Student: The target is a fungal N-terminal domain-containing protein from Penicillium, possibly just one domain of it.

Target sequence: MATLSELLQSCLTQFTSLISSTLCEHTDQIALQDWKDELGRLHVWAANIGAHQTSLSSLDYRLKDASHIKSQIVRLLERVRELLTDLAEVIDEEEDDSSQENAFEGLEDILEDGHQQ

Starting minibinder sequence: RRRRRRRSDEEEREARLARRAFRRFRRRAERRFRRPPTGPAERRRRRIPRKLFYAVLGLKLLWLLAFGADDGDDDAQREIERLVDELEREARR

Computed backbone of the complex, before any changes:
Amino acid sequence: MATLSELLQSCLTQFTSLISSTLCEHTDQIALQDWKDELGRLHVWAANIGAHQTSLSSLDYRLKDASHIKSQIVRLLERVRELLTDLAEVIDEEEDDSSQENAFEGLEDILEDGHQQ
Amino acid sequence: RRRRRRRSDEEEREARLARRAFRRFRRRAERRFRRPPTGPAERRRRRIPRKLFYAVLGLKLLWLLAFGADDGDDDAQREIERLVDELEREARR
Repeated sequence: MATLSELLQSCLTQFTSLISSTLCEHTDQIALQDWKDELGRLHVWAANIGAHQTSLSSLDYRLKDASHIKSQIVRLLERVRELLTDLAEVIDEEEDDSSQENAFEGLEDILEDGHQQ
Repeated sequence: RRRRRRRSDEEEREARLARRAFRRFRRRAERRFRRPPTGPAERRRRRIPRKLFYAVLGLKLLWLLAFGADDGDDDAQREIERLVDELEREARR
């Protein structure tokens, strides 16, 4: 049975791969650093909450009496994983097909603003 | 009424900051994608940014839950349900 921690780690692994292999080629260095910083925060958070299930702050432990919320979080993470998988496929298609297209435009704007100060 | 667990003050501040950052992120991306695309070419160009936006939004919601889920179960449940519905729509496209 896949745990919430395993599913979260799968999402973070896919997101790390996306940033390190794809976004680095299609965003400038300032925006890329913003993406790396965001990923770093997520990794620290994931390590605190439940990759090992020995932590009292783990998400599995926090939600053990709220099974309906836990179920919804599992669904959320499953959709995020599917979205990241689909995104990787779309990126592969666009790199093959549209070296002349603006398919990668505007990625730096997604994270910008709230953390630049 | 003494501070038996003072983790609450620091964690409440962190949760408030995270919720504010989440709302700014959602609002900024919504402004970018709310305008209808001007044609099939723009609709295609939005595929990658939009999917990335929703993936990040989902992960940021989990970050919010780590800092605040023990206080706002009803609010967290509502936001999770809305985001799951949006992600299911996006994944089926």

Tutor: All structures and binding outcomes here are predictions, with no affinity measurements behind them.

Student: The first step swaps L62V in the binder's second helix, where leucine touches the target's L8, W45, I73 and L77. Is that deleterious to binding?

Tutor: No, it is predicted to be advantageous, and it becomes the incumbent. Valine gives up target L8, keeps the others and adds L76. A shorter hydrophobic side chain may let the helix settle more comfortably here.

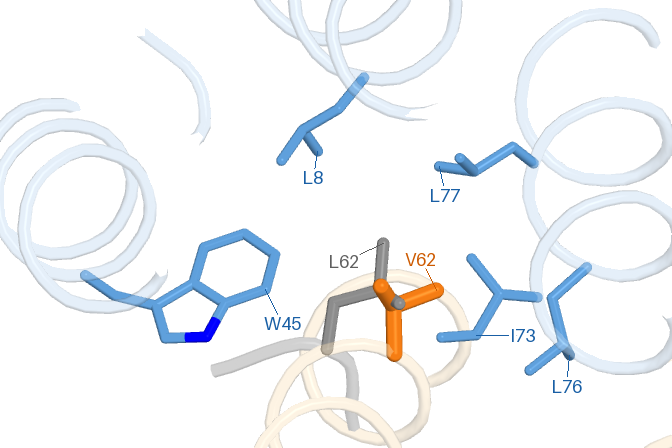
L62V among target L8, W45, I73, L76 and L77, with the old side chain gray, the new one orange and target residues blue. Only one of the repeated predictions is pictured each time, with dashes for its possible hydrogen bonds; the text follows the consensus of the predictions, so the two can differ.

Student: Next come E11R and F67L. Binder E11 forms a salt bridge with target R62, and F67 rests on target I49. What is the expected outcome relative to the incumbent?

Tutor: Likely comparable, so the incumbent stays. Leucine still covers target I49, while the new arginine faces R62's like charge. That salt bridge seems dispensable.

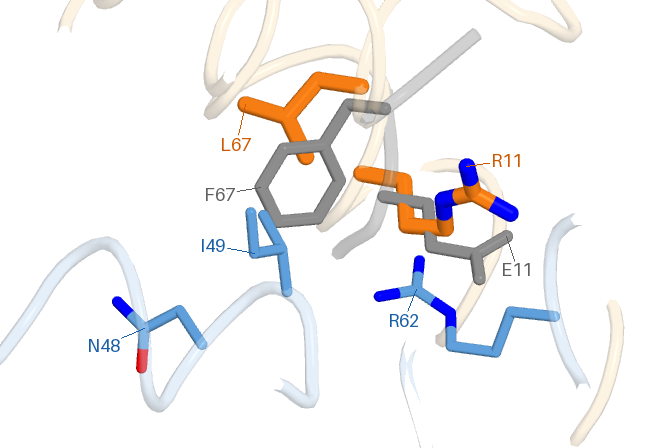
F67L and E11R with target N48, I49 and R62.

Student: Does D85E favour or disfavour binding? This aspartate in the binder's third helix pairs with target R75.

Tutor: It is predicted to do neither, and is not kept. Glutamate retains the charge but only grazes target R75, suggesting that this pairing contributes little.

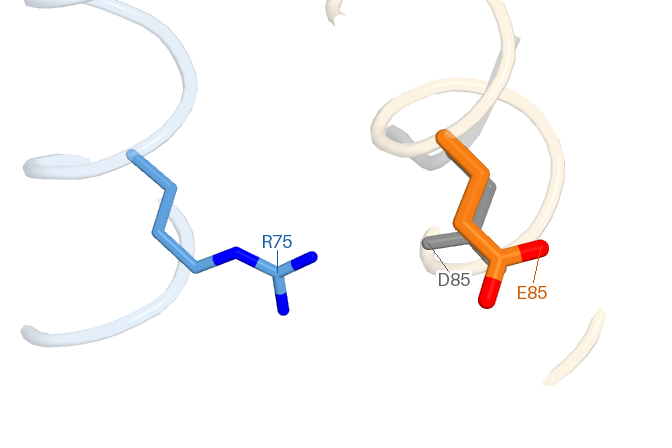
D85E beside target R75.

Student: What is V62W likely to do to binding? The valine sits against target W45, I73, L76 and L77.

Tutor: Likely diminish it, so valine stays. The binder adopts a different pose, with tryptophan against target H68, I69, Q72, I73 and L76. The ring is probably too bulky for a site where valine already outperforms leucine.

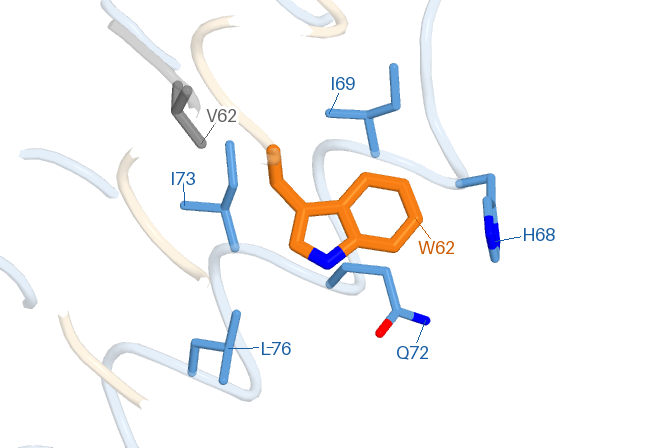
V62W with target H68, I69, Q72, I73 and L76, the old binder overlaid on the new pose.

Student: Is binding impaired by F67R with I80M? Binder F67 lies on target I49, and binder I80 just brushes target Q72.

Tutor: No, it is predicted to be preserved, and the incumbent stands. Arginine hardly reaches target I49, and methionine finds no lasting partner. Neither position appears to bear much load in this design.

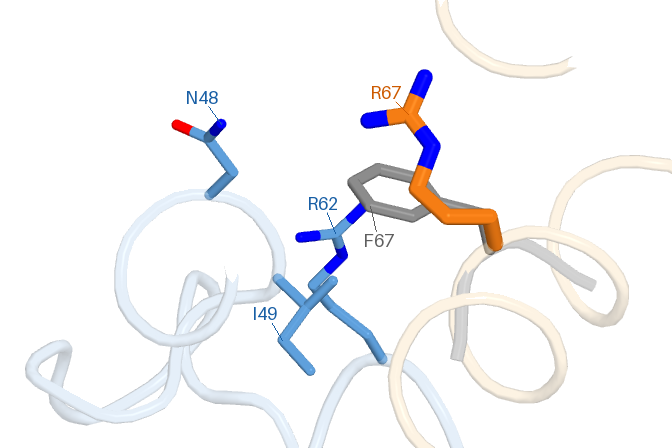
F67R near target N48, I49 and R62.

Student: Now P49K and E81L. Binder P49 nestles against target L107 and I110, while E81 hydrogen-bonds to target Q72 and pairs with R75. Are these deleterious?

Tutor: Yes, in the prediction, and both are discarded. Lysine touches target A103 instead, leucine merely leans on Q72, and binder R44 and R47 lose salt bridges. Putting a charge by a hydrophobic patch could hurt, as could removing the polar contacts; this step cannot separate them.

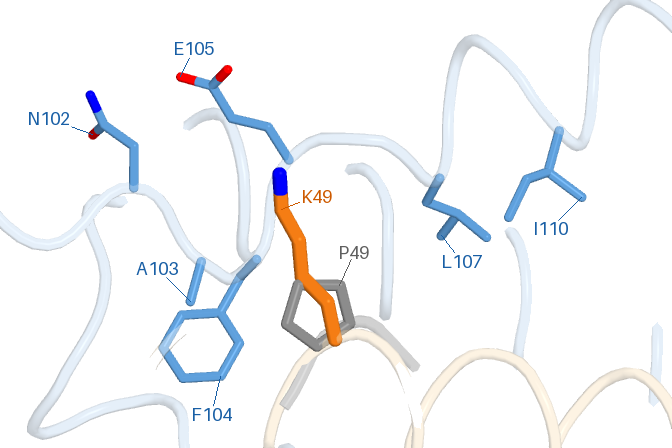
P49K beside target N102 to E105, L107 and I110.

Student: Binder L61 and L87 both press on target L76. How should L61S with L87V compare with the incumbent?

Tutor: Binding is likely much impaired, so we keep both leucines. The pose changes, serine has no stable contact, and valine scarcely reaches target L76. Shrinking both side chains probably strips away that residue's hydrophobic cover.

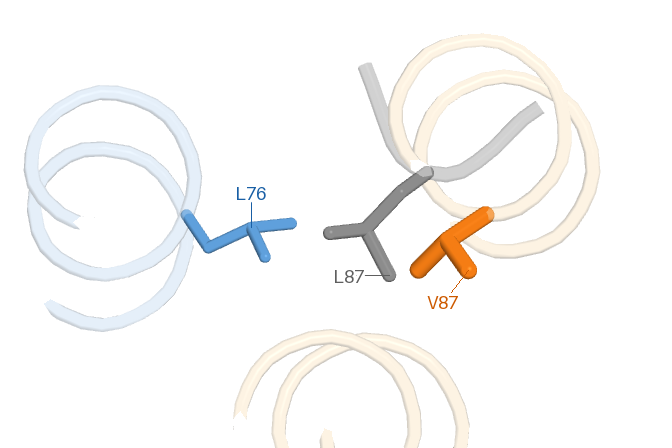
L87V and target L76, the old binder overlaid on the new pose.

Student: Do W63I and A91S favour or disfavour binding? Binder W63 lies against target W45, and A91 against target R79 and L83.

Tutor: The predictions say they favour it, and this is the new incumbent. Isoleucine touches target W45 and A46, while binder E14 and A18 also reach W45. Serine hydrogen-bonds to target R79 and retains L83. The smaller residue at 63 may make room for the binder's first helix, though either swap could supply the gain.

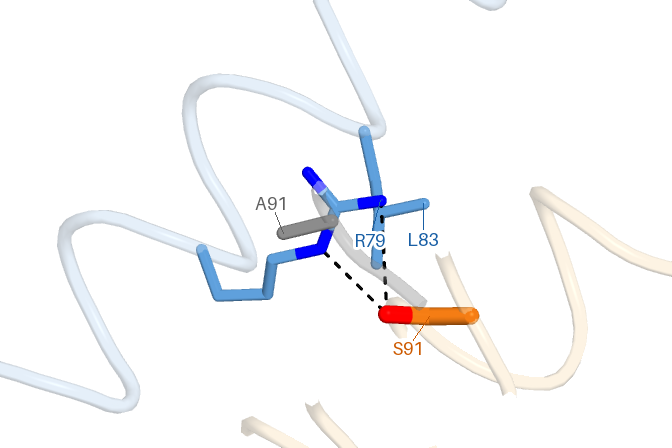
A91S with target R79 and L83, the old binder overlaid on the new pose.

Student: What is I48F likely to do? The isoleucine contacts target L87, V90, I91, A103 and F104.

Tutor: Likely nothing, so isoleucine remains. The ring extends to target T22, L23 and L107, but leaves A103, and binder R44 and R47 lose their bridges to target E94. The extra packing may simply offset those losses.

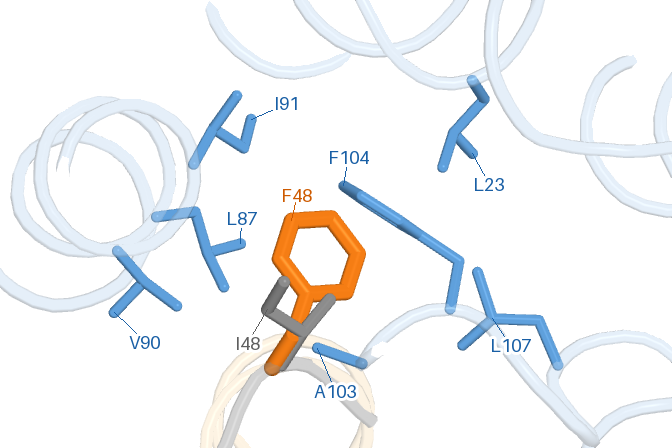
I48F among target L23, L87, V90, I91, A103, F104 and L107.

Student: Is binding impaired by A55L with L61N? Binder A55 touches target L84, and L61 covers target L76.

Tutor: Yes, severely, according to the prediction, and neither is kept. The new leucine meets target R79 and V80, while asparagine makes no consistent contact. As with serine, a polar residue at 61 abandons target L76. That is a plausible cause, but both were tested alongside another swap.

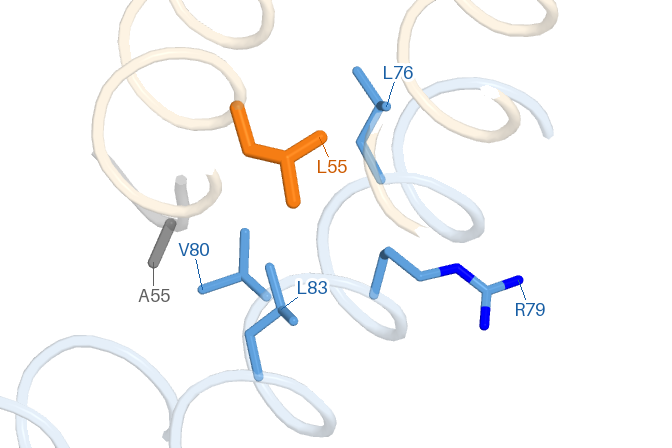
A55L with target L76, R79, V80 and L83, the old binder overlaid on the new pose.

Student: Then R47E and Q77L. Binder R47 rests on target V90 and bridges to E93 and E94; Q77 skims target H68 and I69. Is the pair deleterious?

Tutor: Yes, it is predicted to be, so the incumbent holds. Leucine sits more firmly on target H68 and I69, but glutamate, though still on V90, brings negative charge close to E94. Replacing attraction with repulsion probably outweighs the added packing.

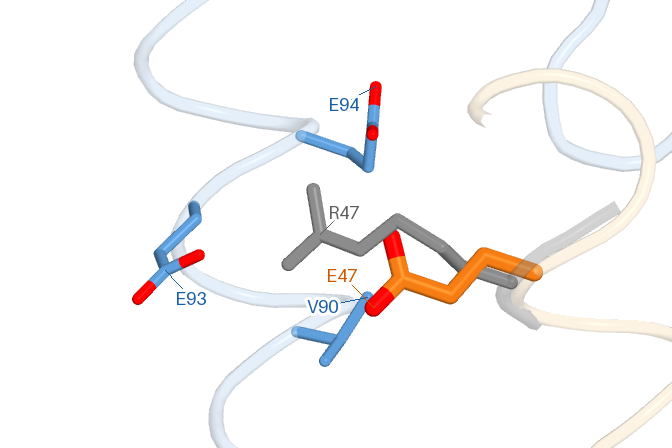
R47E facing target V90, E93 and E94.

Student: What do you expect from L59V with I63R, relative to the incumbent? Binder L59 contacts target F15, L42 and V80, and I63 contacts W45 and A46.

Tutor: Binding is likely far weaker, and both are dropped. The pose shifts, valine loses target V80, and arginine keeps only W45, which binder E14 no longer reaches. Thinner core packing and a long charged side chain in a hydrophobic area could each contribute.

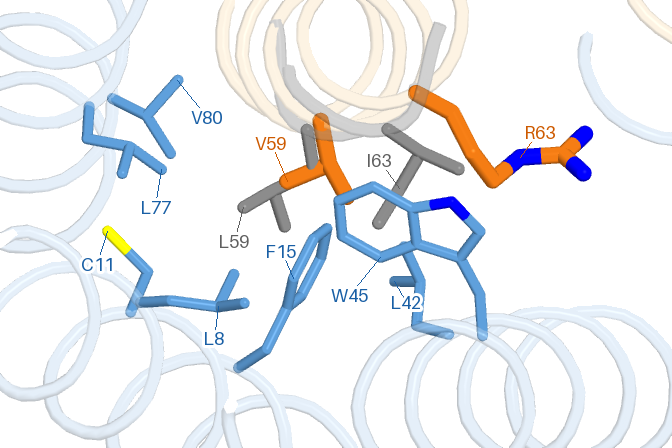
L59V and I63R with target L8, C11, F15, L42, W45, L77 and V80.

Student: Binder L52 touches target F15, W35, L87 and I110. Does L52A favour or disfavour binding?

Tutor: Neither, by the prediction, and leucine stays. Alanine holds only target W35, but binder I48, P49 and A55 pick up target L107, G106 and F15, respectively. The neighbours may be compensating, so a well-connected residue need not be essential.

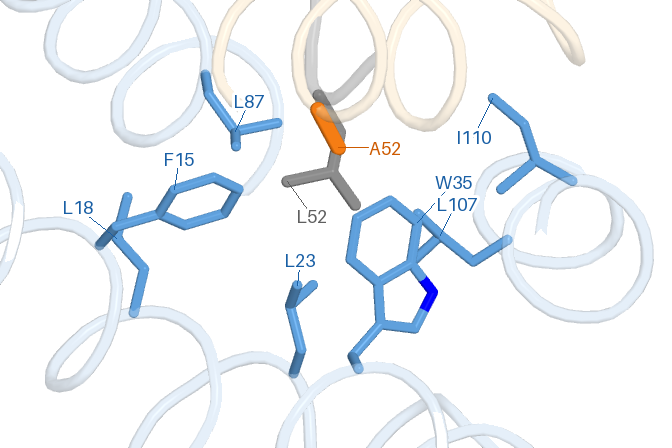
L52A among target F15, L18, L23, W35, L87, L107 and I110.

Student: What is R47D likely to do on its own? Again, the arginine lies on target V90 and pairs with E93 and E94.

Tutor: Likely diminish binding, so arginine remains. Aspartate forms neither salt bridge and hardly touches target V90. This isolates position 47 and agrees with the glutamate result: that acidic patch appears to prefer a long, positive partner.

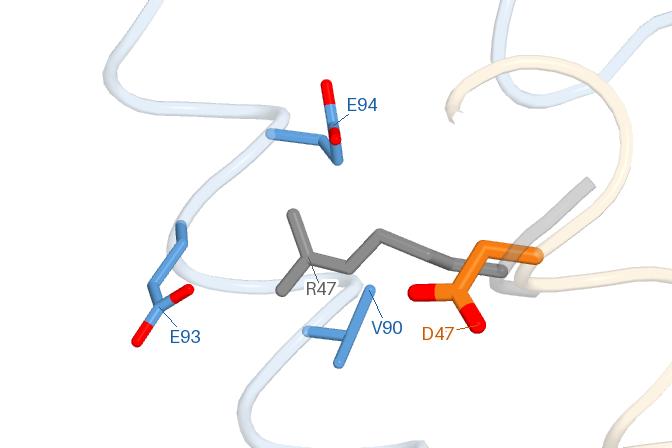
R47D facing target V90, E93 and E94.

Student: Is binding impaired by A55M with G58A? Binder A55 contacts target L84, and G58 lightly touches target L76 and V80.

Tutor: Not at all; it is predicted to be enhanced, giving a new incumbent. Methionine spans target F15, V80, L83 and L84, while alanine's contacts remain faint. A flexible hydrophobic chain may fill spare room, and alanine generally steadies a helix better than glycine. Neither gets sole credit, and the earlier leucine at 55 came with L61N, so it offers no clean comparison.

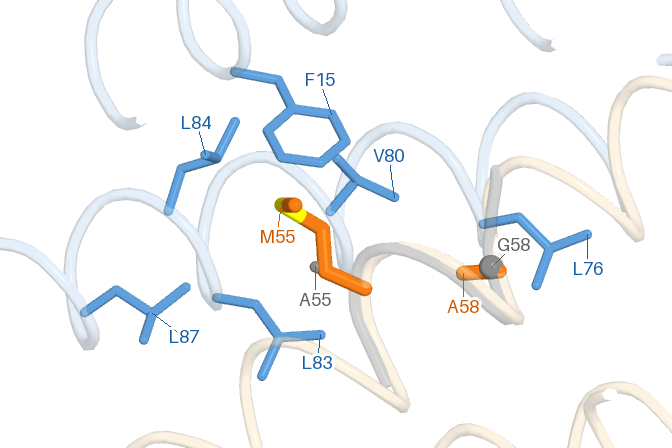
A55M and G58A with target F15, L76, V80, L83, L84 and L87.

Student: Are K51F and K60E deleterious? Binder K51 runs along target L83, L87 and V90 and pairs with D86, while K60 pairs with target E38.

Tutor: Yes, the predicted loss is large, and both lysines stay. Phenylalanine keeps only target L83 and L87, and glutamate confronts E38 with a like charge. Losing both salt bridges and adding repulsion probably explains it, though each swap's share is unknown.

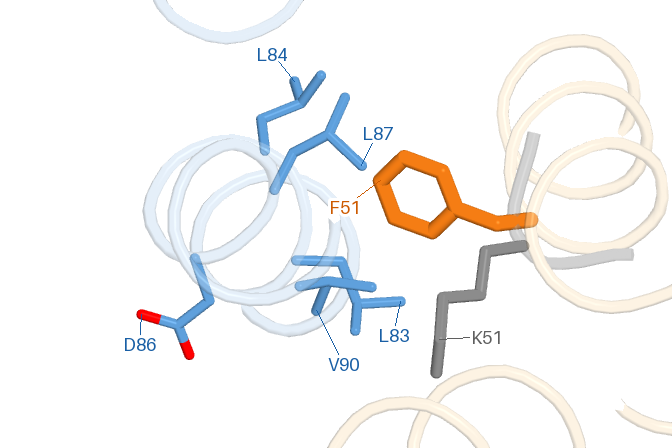
K51F beside target L83, L84, D86, L87 and V90.

Student: Binder F67 now touches target W45, N48 and I49. Binder R92 lies against target R79, despite their like charges, and bridges to E82. How should F67V with R92H compare?

Tutor: Likely impaired, so the incumbent is unchanged. Valine only grazes target I49; histidine stays on R79 but loses E82. Position 67 tolerated swaps earlier, so either its broader contacts now matter more or the cost comes from position 92.

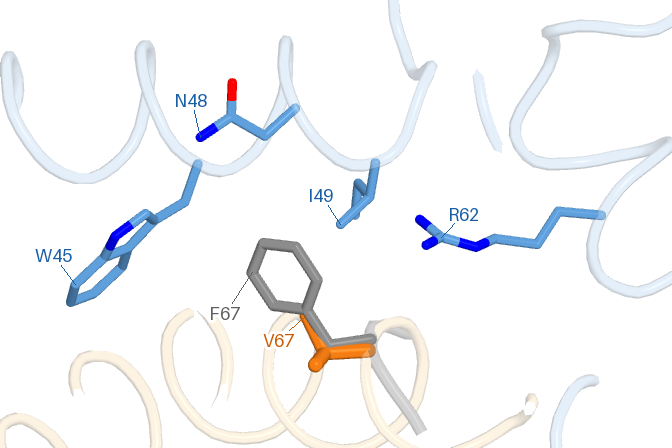
F67V near target W45, N48, I49 and R62.

Student: Do F53P and F67T favour or disfavour binding? Binder F53 rests on target I110, and F67 on W45, N48 and I49.

Tutor: They are predicted to disfavour it strongly, and are set aside. No reliable pose emerges, so contacts cannot explain the result. Proline within a helix breaks backbone hydrogen bonding and may distort the binding surface, although threonine could contribute too.

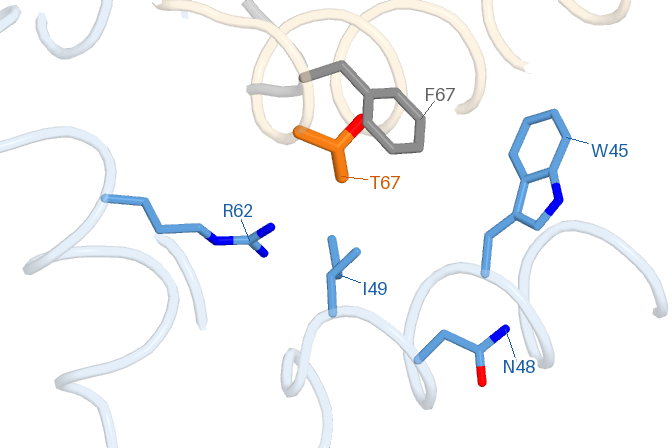
F67T with target W45, N48, I49 and R62.

Student: What are P49K and F53K likely to do together? Binder P49 touches target G106 and L107, and F53 touches I110.

Tutor: Likely diminish binding greatly, so neither is adopted. The pose shifts, and both lysines leave those partners for target W35. Charged side chains probably suit this largely hydrophobic loop poorly. That fits the earlier P49K result, though it too involved a second swap.

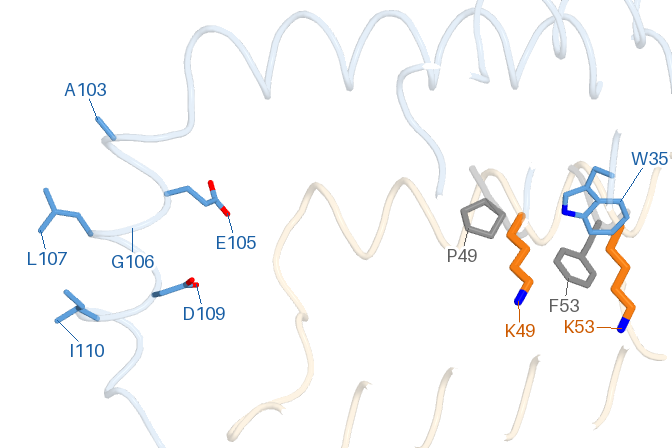
P49K and F53K with target W35, A103, E105, G106, L107, D109 and I110.

Student: Which design is best overall?

Tutor: The incumbent carrying L62V, W63I, A91S, A55M and G58A. It is predicted to bind far better than the starting design, with a confidently modelled interface.

Final sequence: RRRRRRRSDEEEREARLARRAFRRFRRRAERRFRRPPTGPAERRRRRIPRKLFYMVLALKLVILLAFGADDGDDDAQREIERLVDELERESRR

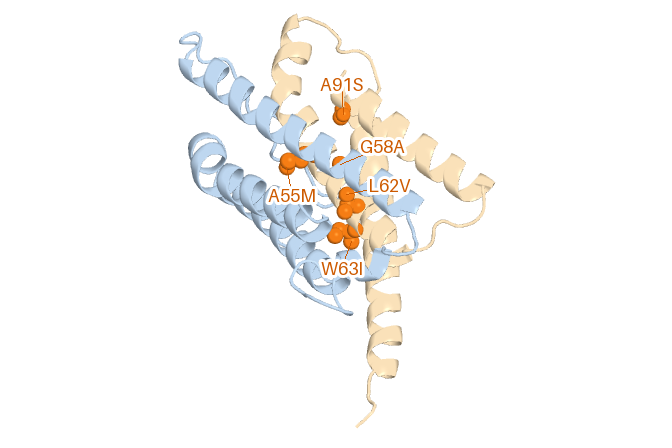
The whole final complex, with the target pale blue, the binder pale orange and side chains that differ from the start as orange spheres.

Student: So what does this target want from a binder?

Tutor: The predictions favour a hydrophobic face on the binder's second helix, with side chains sized to fit. That means compact valine at 62 against target I73, L76 and L77, and leucine at 61 over L76, alongside binder L87. Binder L59 and M55 cover the area around target V80, and I63 sits by target W45. Binder I48, P49 and F53 provide nonpolar partners for the target loop from A103 to I110. Methionine at 55 is favoured together with alanine at 58, and isoleucine at 63 together with a hydrogen-bonding serine at 91.

Around that face, the predictions favour positive side chains opposite the target's acids: binder R47 by E93 and E94, K51 by D86, and K60 by E38. Binder positions 11, 80 and 85 look more forgiving, 48 accepts a ring, and 52 accepts alanine.

They argue against tryptophan at 62 and acidic residues at 47. With less certainty, because the swaps came in pairs, they also argue against polar residues at 61, charges at 49, 53 or 63, shortening 59, replacing both lysines at 51 and 60, and proline in the middle of the binding helix.